Editing an antibody Fv against KhpA

The target is the RNA-binding protein KhpA from Bacteria candidate phyla: MKDLLDYIVKSLASKPDAVQITEETEGDTVNLSLSVAPEDMGMVIGKSGQTIRSIRKLLIARAMAENSNLRVNLNLVEVK

The starting VH and VL, each numbered sequentially: VH: EVQLVQSGAEVKKPGASVKVSCKASGYTFTSFAMHWVRQAPGQGLEWIGGIYPKDGETIYRRKFQGRVTMTADTSTSTVYMELSSLRSEDTAVYYCARGFYNFFPYWGQGTLVTVSS VL: DVQVTQSPSSLSASVGDRVTITCRSSQSISEFPNEDPLSWYLHKPGKAPQLLIYEADSRESGVPDRFSGSGSGTDFTLTISSLQPEDFATYYCMQYYKGLYTFGQGTKVEIK

The two are predicted to dock like this:
């Protein structure tokens, strides 16, 4: 999961070196926490959340392709 | 720290217009949509619309279409909401709220707009 | 347009009580699996609304763990496991669907 998210976000980010991802699995849930440079937040989210929704769809599709019943949560952390 | 500071209270007559400002700081202004929400006395919260400051694209609730205009000034990191043809029903506290994905984690302090004859 | 109905409209409770508030959409707002675009806000007179829960069940930073959210599709619930004095307020759900945001009509939680 983390590898796919890392590839997608770094391909879009203006500062790919600032991308940080953590992955935790608890029971049937995979929690991915993503942080990016402040200037990349709007790109990751999209105007009406369309970009981050599309990223979630790809992560869920990856989980389904691996025959997992895992719930995939993507949390975008705003760096302050 | 993310901060949204709104302009002061306004008293208007029916038929006039009001323009409320919301100055943003502590984040990259162009990266997030800004939304406007109001609460009339004794009523719940009501979403009016939003603007994406990078390109000025707006979406308005149908009820307000034709009476509301939202604009953004990237040089001052300020969003404006103008409501025209005011009625007494437009008396409310108006909030700006910064979007994050599909929810509103940061809110301005509110601006009371009173419409009375 | 998707309509949102919140219940109850008001309730009276004592400190320490478990409080449950529901929000129902006229149609499913989940356009994709694991997407539940509903958030919960606390609102006190004279203050800005405060985000409590986003994406149905995720608690915002700094929000006490007595607040929890659940649900999917059309039916969503906010639970306060042990009501505290500072929790007497009006609570709103807000849904997002296809670029539009809609608040429930609110639930006023009052001291008994």

All structures and binding changes described here are computed predictions, not measurements.

1. What does VH p.Ser31Asp + VL p.Phe32Glu + VL p.Asn34Gly + VL p.Ala56Gly do to the starting design? The variant performs about the same in silico, so the start remains the parent, the best design so far. VH Asp31 settles against target Gly42. VL Glu32 keeps the phenylalanine's contact with target Lys57 but loses Ile60. VL Gly34 trades packing on target Arg71 for a backbone hydrogen bond to Arg56, a residue that VH Tyr101 now releases. VL position 56 makes no steady contact either way. Gains and losses may cancel.

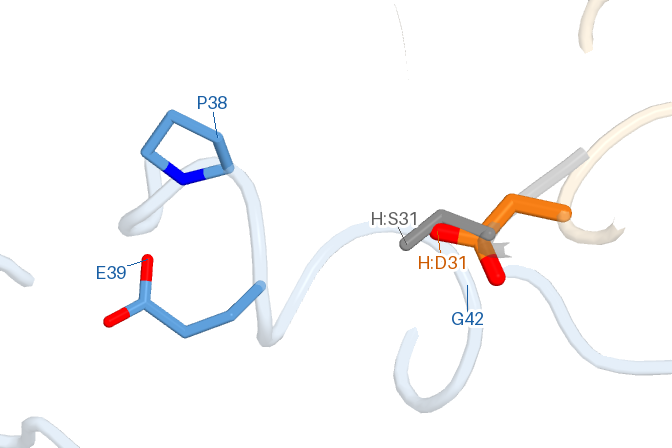
VH p.Ser31Asp, with the old side chain gray, the new one orange, and target Pro38, Glu39 and Gly42 blue. These views use one predicted model apiece and draw its polar contacts as dashes; some don't hold up in repeat predictions, and the text doesn't count them.

2. How does VH p.Phe32Leu + VH p.Glu57Lys fare? It underperforms by a wide margin in silico. In the parent, VH Phe32 lies against target Met41, Ile45 and Glu78, and VH Glu57 forms a salt bridge with target Lys47. Leucine offers less surface than the ring, and lysine would face a like charge. Either could hurt, but the variant has no reliable predicted placement to inspect.

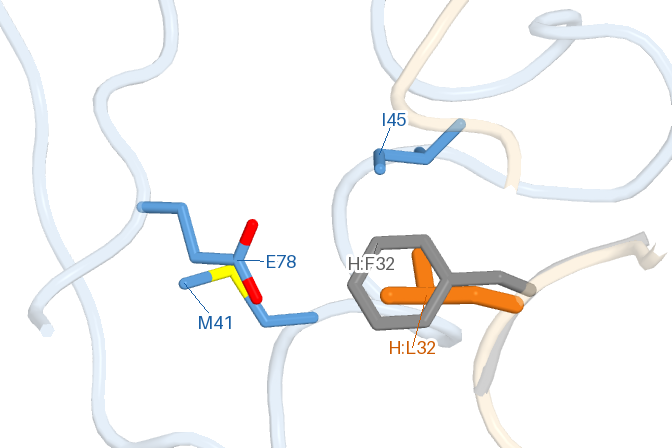
VH p.Phe32Leu beside target Met41, Ile45 and Glu78.

3. What comes of VH p.Glu57Lys + VL p.Phe32Lys? The pair underperforms the parent in silico, and its position on the target is uncertain. One lysine replaces the acid paired with target Lys47, and the other replaces the ring resting on target Lys57 and Ile60. Both would bring positive charge near a target lysine, so repulsion is a plausible cause.

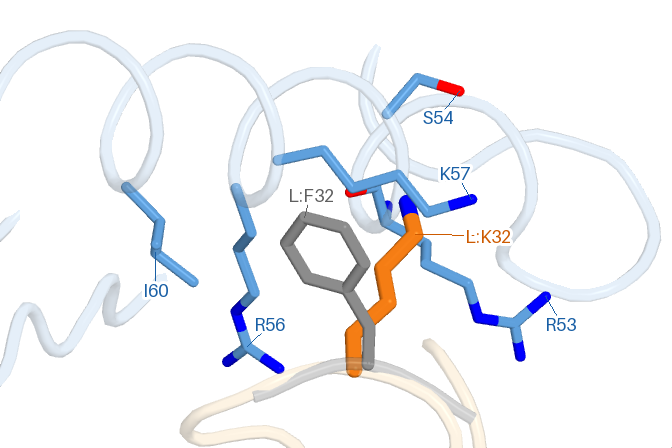
VL p.Phe32Lys laid onto the parent's pose, near target Arg56, Lys57 and Ile60.

4. Where does VH p.Asp55Arg + VH p.Glu57Gln + VL p.Phe32Tyr + VL p.Glu35Tyr leave the design? It underperforms badly in silico, with no dependable pose. The VH edits remove the acids that bridge to target Lys47. VL Tyr35 cannot reproduce the glutamate's salt bridge to target Arg53, and VL Tyr32 adds a hydroxyl to the ring that met target Lys57 and Ile60. Lost charge pairing is the likely problem, though no edit is isolated.

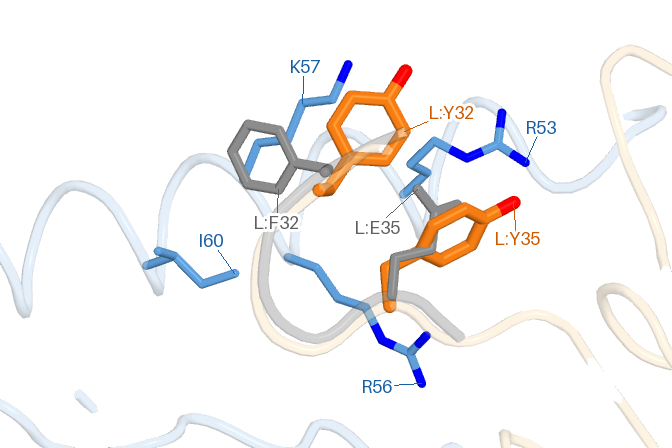
VL p.Phe32Tyr + VL p.Glu35Tyr laid onto the parent's pose, with target Arg53, Arg56, Lys57 and Ile60.

5. What happens with VL p.Asn34Gly + VL p.Tyr96Glu? This variant outperforms in silico and becomes the parent. VL Tyr96 packed against target Ser48 and Arg53, hydrogen bonding to the serine's backbone and to the arginine. Glu96 replaces all that with a salt bridge to Arg53. VL Gly34 leaves target Arg71 and only grazes Arg56. An acid probably suits this basic patch, but the glycine may share the credit.

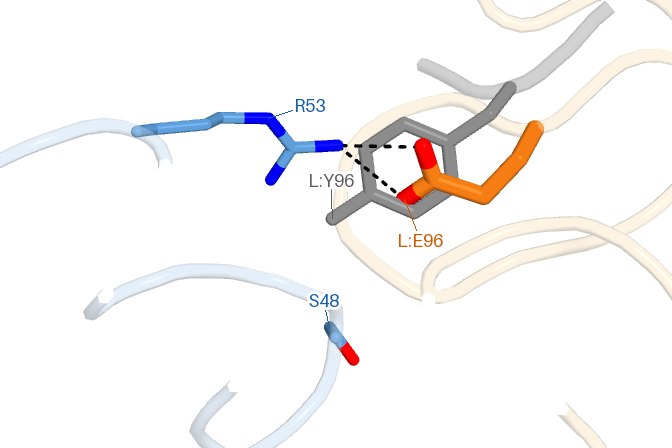
VL p.Tyr96Glu with target Ser48 and Arg53.

6. How does the design respond to VH p.Phe32Asn + VL p.Phe32Leu? In silico it underperforms, and both edits are dropped. Where VH Phe32 covered target Met41, Ile45 and Glu78, the small polar asparagine merely brushes Ile45. VL Leu32 holds target Lys57 but loses the ring's contacts with Arg56 and Ile60. Thinner packing at either site could account for the decline.

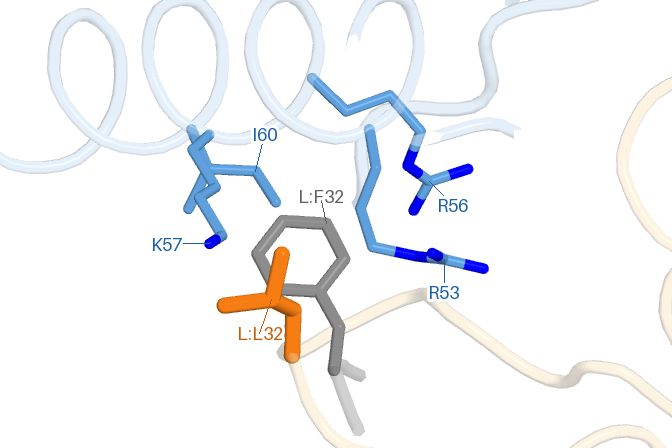
VL p.Phe32Leu among target Arg53, Arg56, Lys57 and Ile60.

7. What is the effect of VH p.Ser31Val + VH p.Asp55Leu? The parent outperforms this variant in silico. VH Val31 still touches target Met41 but lacks the hydroxyl that bonded to the backbone of target Pro38. VH Leu55 gives up the salt bridge to target Lys47. Elsewhere, VH Phe100 slips off target Ile45, while VL Asp36 gains a salt bridge to target Arg71. The nonpolar side chains seem to sacrifice polar bonds without adding packing.

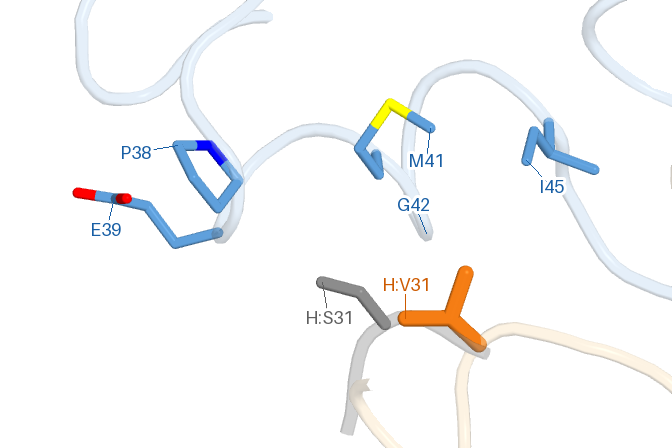
VH p.Ser31Val near target Pro38, Met41, Gly42 and Ile45.

8. What follows from VH p.Glu57Leu + VH p.Arg98Phe? The result underperforms severely in silico and cannot be placed with confidence. In the parent, VH Glu57 pairs with target Lys47 and VH Arg98 with target Glu78. Neither leucine nor phenylalanine can form a salt bridge, so the edits presumably deprive these target charges of useful partners.

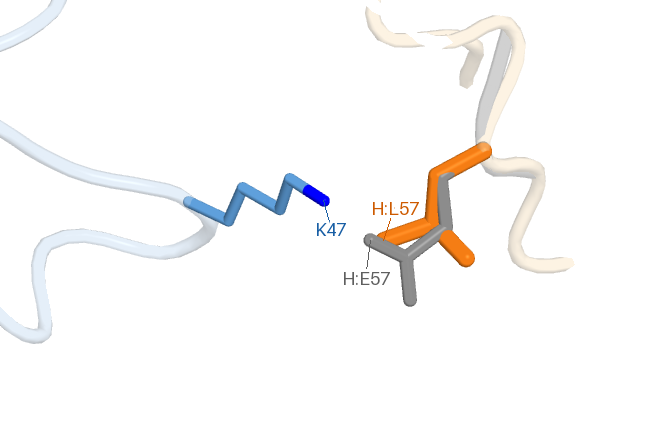
VH p.Glu57Leu laid onto the parent's pose, beside target Lys47.

9. How does VL p.Gly34Ala compare with the parent? It outperforms in silico and is carried forward. The glycine hardly reached target Arg56, whereas the alanine's backbone hydrogen bonds to it. VL Glu35 also gains a salt bridge to that arginine, and VH Thr28 meets target Pro38, although VH Phe100 loses target Ile45. This gain belongs to one edit. Alanine permits fewer backbone conformations than glycine, which may steady CDR-L1 against the target helix.

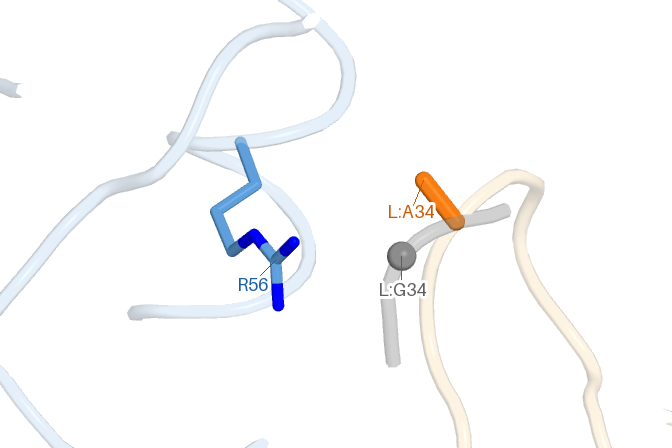
VL p.Gly34Ala next to target Arg56.

10. What does VH p.Asp55Glu + VH p.Tyr101Leu + VL p.Glu35Asp + VL p.Gly99His bring? The combination outperforms in silico, and all four edits join the parent. VL Gly99 only skimmed target Ser48, but histidine packs against Lys47 and hydrogen bonds to Ser48 and Gln50. VH Leu101 keeps target Gly49 and Ile52, exchanging the tyrosine's contact with Arg53 for nonpolar Ile45. VH Phe100 regains target Ile45, and VH Asn102 and VL Glu96 close on target Ser48. There are losses too: VH Glu55 no longer bridges to target Lys47, VH Glu57 keeps only its salt bridge there, and the shorter VL Asp35 pairs with target Arg53 but not Arg56. The histidine's bonds are an appealing explanation, but the credit stays with the group.

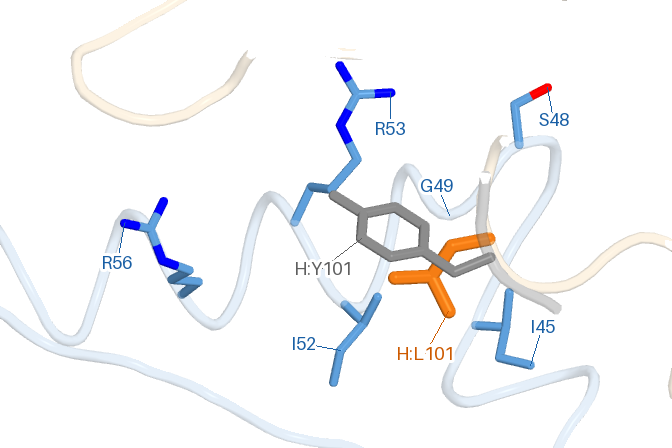
VH p.Tyr101Leu with target Ile45, Gly49, Ile52 and Arg53.

11. Where does VH p.Leu101Gln + VL p.Phe32Asp land? It is roughly level with the parent in silico and is not kept. VH Gln101 retains target Gly49 and Ile52 but loses Ile45, while VL Asp32 retains target Lys57 but loses Ile60. VH Glu57 recovers its packing on target Lys47. As in step 1, an acid at VL position 32 is tolerated, perhaps because nearby positive charge compensates for the missing ring.

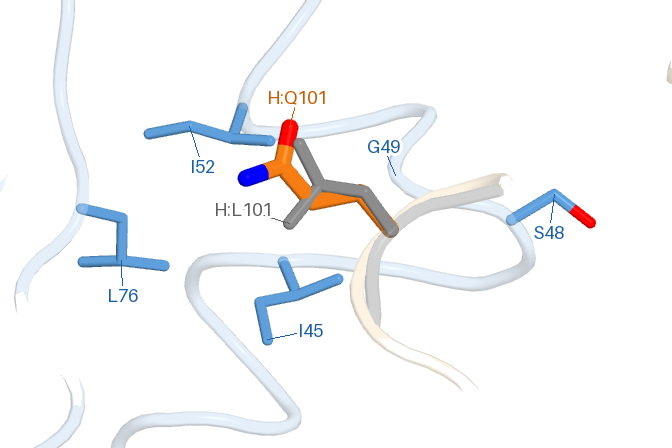
VH p.Leu101Gln near target Ile45, Gly49, Ile52 and Leu76.

12. How does VH p.Phe100Leu + VH p.Asn102Arg turn out? It greatly underperforms in silico, leaving no trustworthy model of the complex. The parent's VH Phe100 sits on a hydrophobic patch of target Met41, Ile45 and Leu76, and VH Asn102 lies against target Ser48. Leucine may underfill the patch, or the long, positive arginine may fit poorly in an already basic region. This step cannot separate the two.

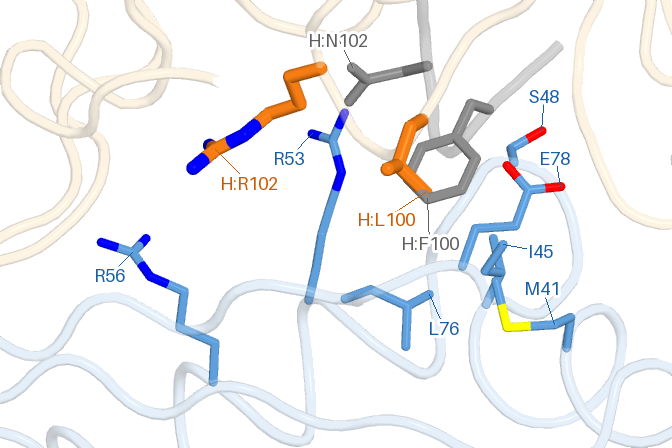
VH p.Phe100Leu + VH p.Asn102Arg with target Met41, Ile45, Ser48, Arg53 and Leu76.

13. What results from VH p.Ser31Arg + VL p.Glu96Arg? The parent far outperforms this pair in silico, and the variant's binding mode is unresolved. VH Ser31 hydrogen bonded to the backbone of target Pro38, a close approach that arginine might crowd. VL Glu96 touched target Ser48 and bridged to Arg53, so reversing its charge would be expected to turn attraction into repulsion.

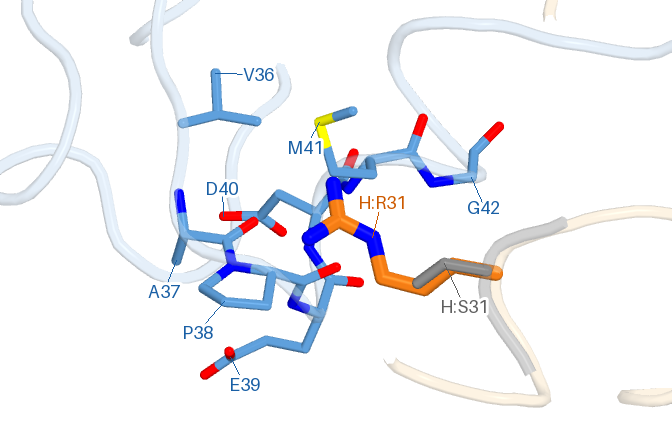
VH p.Ser31Arg laid onto the parent's pose, by target Pro38, Glu39, Asp40 and Met41.

14. What about VH p.Ser31Arg + VL p.Glu31Asp + VL p.Phe32Asn + VL p.Asp35Asn? These edits underperform sharply in silico, and no convincing pose emerges. The serine that bonds to target Pro38 is again removed. In VL, Asp31 shortens a residue that scarcely reached target Lys57, Asn32 removes the ring from target Lys57 and Ile60, and Asn35 neutralizes a partner of target Arg53. VH Arg31 is a suspect because it also appears in step 13, but both variants remove an acid from Arg53 as well.

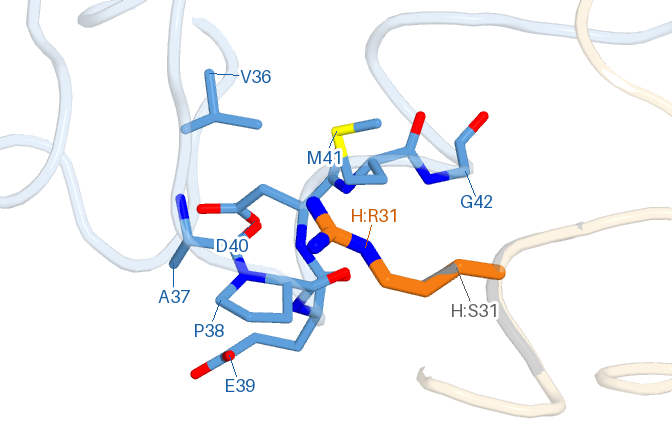
VH p.Ser31Arg overlaid on the parent's pose, alongside target Val36 through Gly42.

15. How does VH p.Glu57Asp + VH p.Leu101Tyr + VL p.Ala34Asn + VL p.His99Gly perform? It underperforms in silico, so the parent stands. VH Asp57 still bridges to target Lys47, and VL Asn34 keeps the backbone bond to target Arg56 while adding Arg71. VH Tyr101 leaves target Gly49 but packs on Leu76 and bonds to its backbone. VL Gly99, however, forfeits the histidine's hold on target Lys47, Ser48 and Gln50. VH Asn102 also leaves that serine, though VH Tyr52 gains a hydrogen bond to it. A looser grip on this target loop may explain the result.

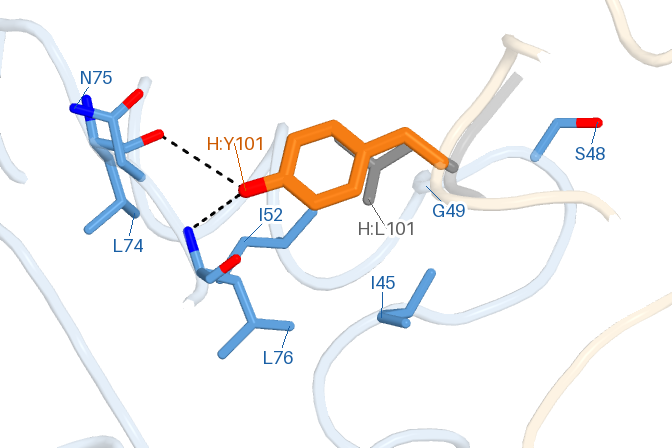
VH p.Leu101Tyr with target Ile45, Gly49, Ile52 and Leu76.

16. What does VH p.Leu101Tyr do alone? It about matches the parent in silico, and leucine stays. Tyrosine keeps target Ile45, Gly49 and Ile52 and adds Leu76, which VH Phe100 loses, so packing appears simply to be redistributed. This suggests that the decline in step 15 depends on the other edits made there.

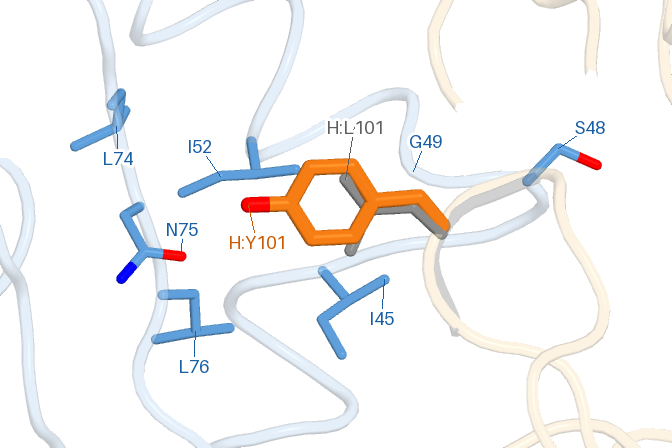
VH p.Leu101Tyr amid target Ile45, Ser48, Gly49, Ile52 and Leu76.

The best design is the one made in step 10, which far outperforms the start in silico: VH: EVQLVQSGAEVKKPGASVKVSCKASGYTFTSFAMHWVRQAPGQGLEWIGGIYPKEGETIYRRKFQGRVTMTADTSTSTVYMELSSLRSEDTAVYYCARGFLNFFPYWGQGTLVTVSS VL: DVQVTQSPSSLSASVGDRVTITCRSSQSISEFPADDPLSWYLHKPGKAPQLLIYEADSRESGVPDRFSGSGSGTDFTLTISSLQPEDFATYYCMQEYKHLYTFGQGTKVEIK

Relative to the start, it carries VH p.Asp55Glu + VH p.Tyr101Leu + VL p.Asn34Ala + VL p.Glu35Asp + VL p.Tyr96Glu + VL p.Gly99His.

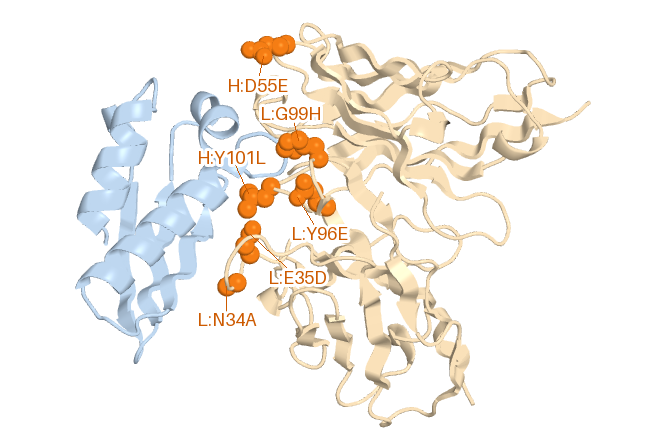
The final complex, with the target pale blue, the binder pale orange and the side chains that differ from the start as orange spheres.

Against KhpA, the predictions favor acids facing the target's basic residues: VH position 57 at Lys47, and VL positions 35 and 96 at Arg53. VH position 55 also stays acidic, although its final contacts do not explain why. Positive charge has a place at VH Arg98, opposite target Glu78.

For the target's hydrophobic patch around Met41 and Ile45, the predictions favor keeping VH Phe32 and Phe100, with either leucine or tyrosine at VH position 101. VL Phe32 covers target Lys57 and Ile60, though acids there are tolerated alongside other edits. The favored hydrogen bonding residues are VH Ser31 at the target's Pro38 backbone, alanine over glycine at VL position 34 for a backbone bond to target Arg56, and VL His99 at target Ser48 and Gln50.

The predictions disfavor placing lysine or arginine against the basic surface, neutralizing salt bridges, shrinking the VH phenylalanines and enlarging VH Ser31. These cautions come from combined edits, so they are firmer as a pattern than as verdicts on single residues.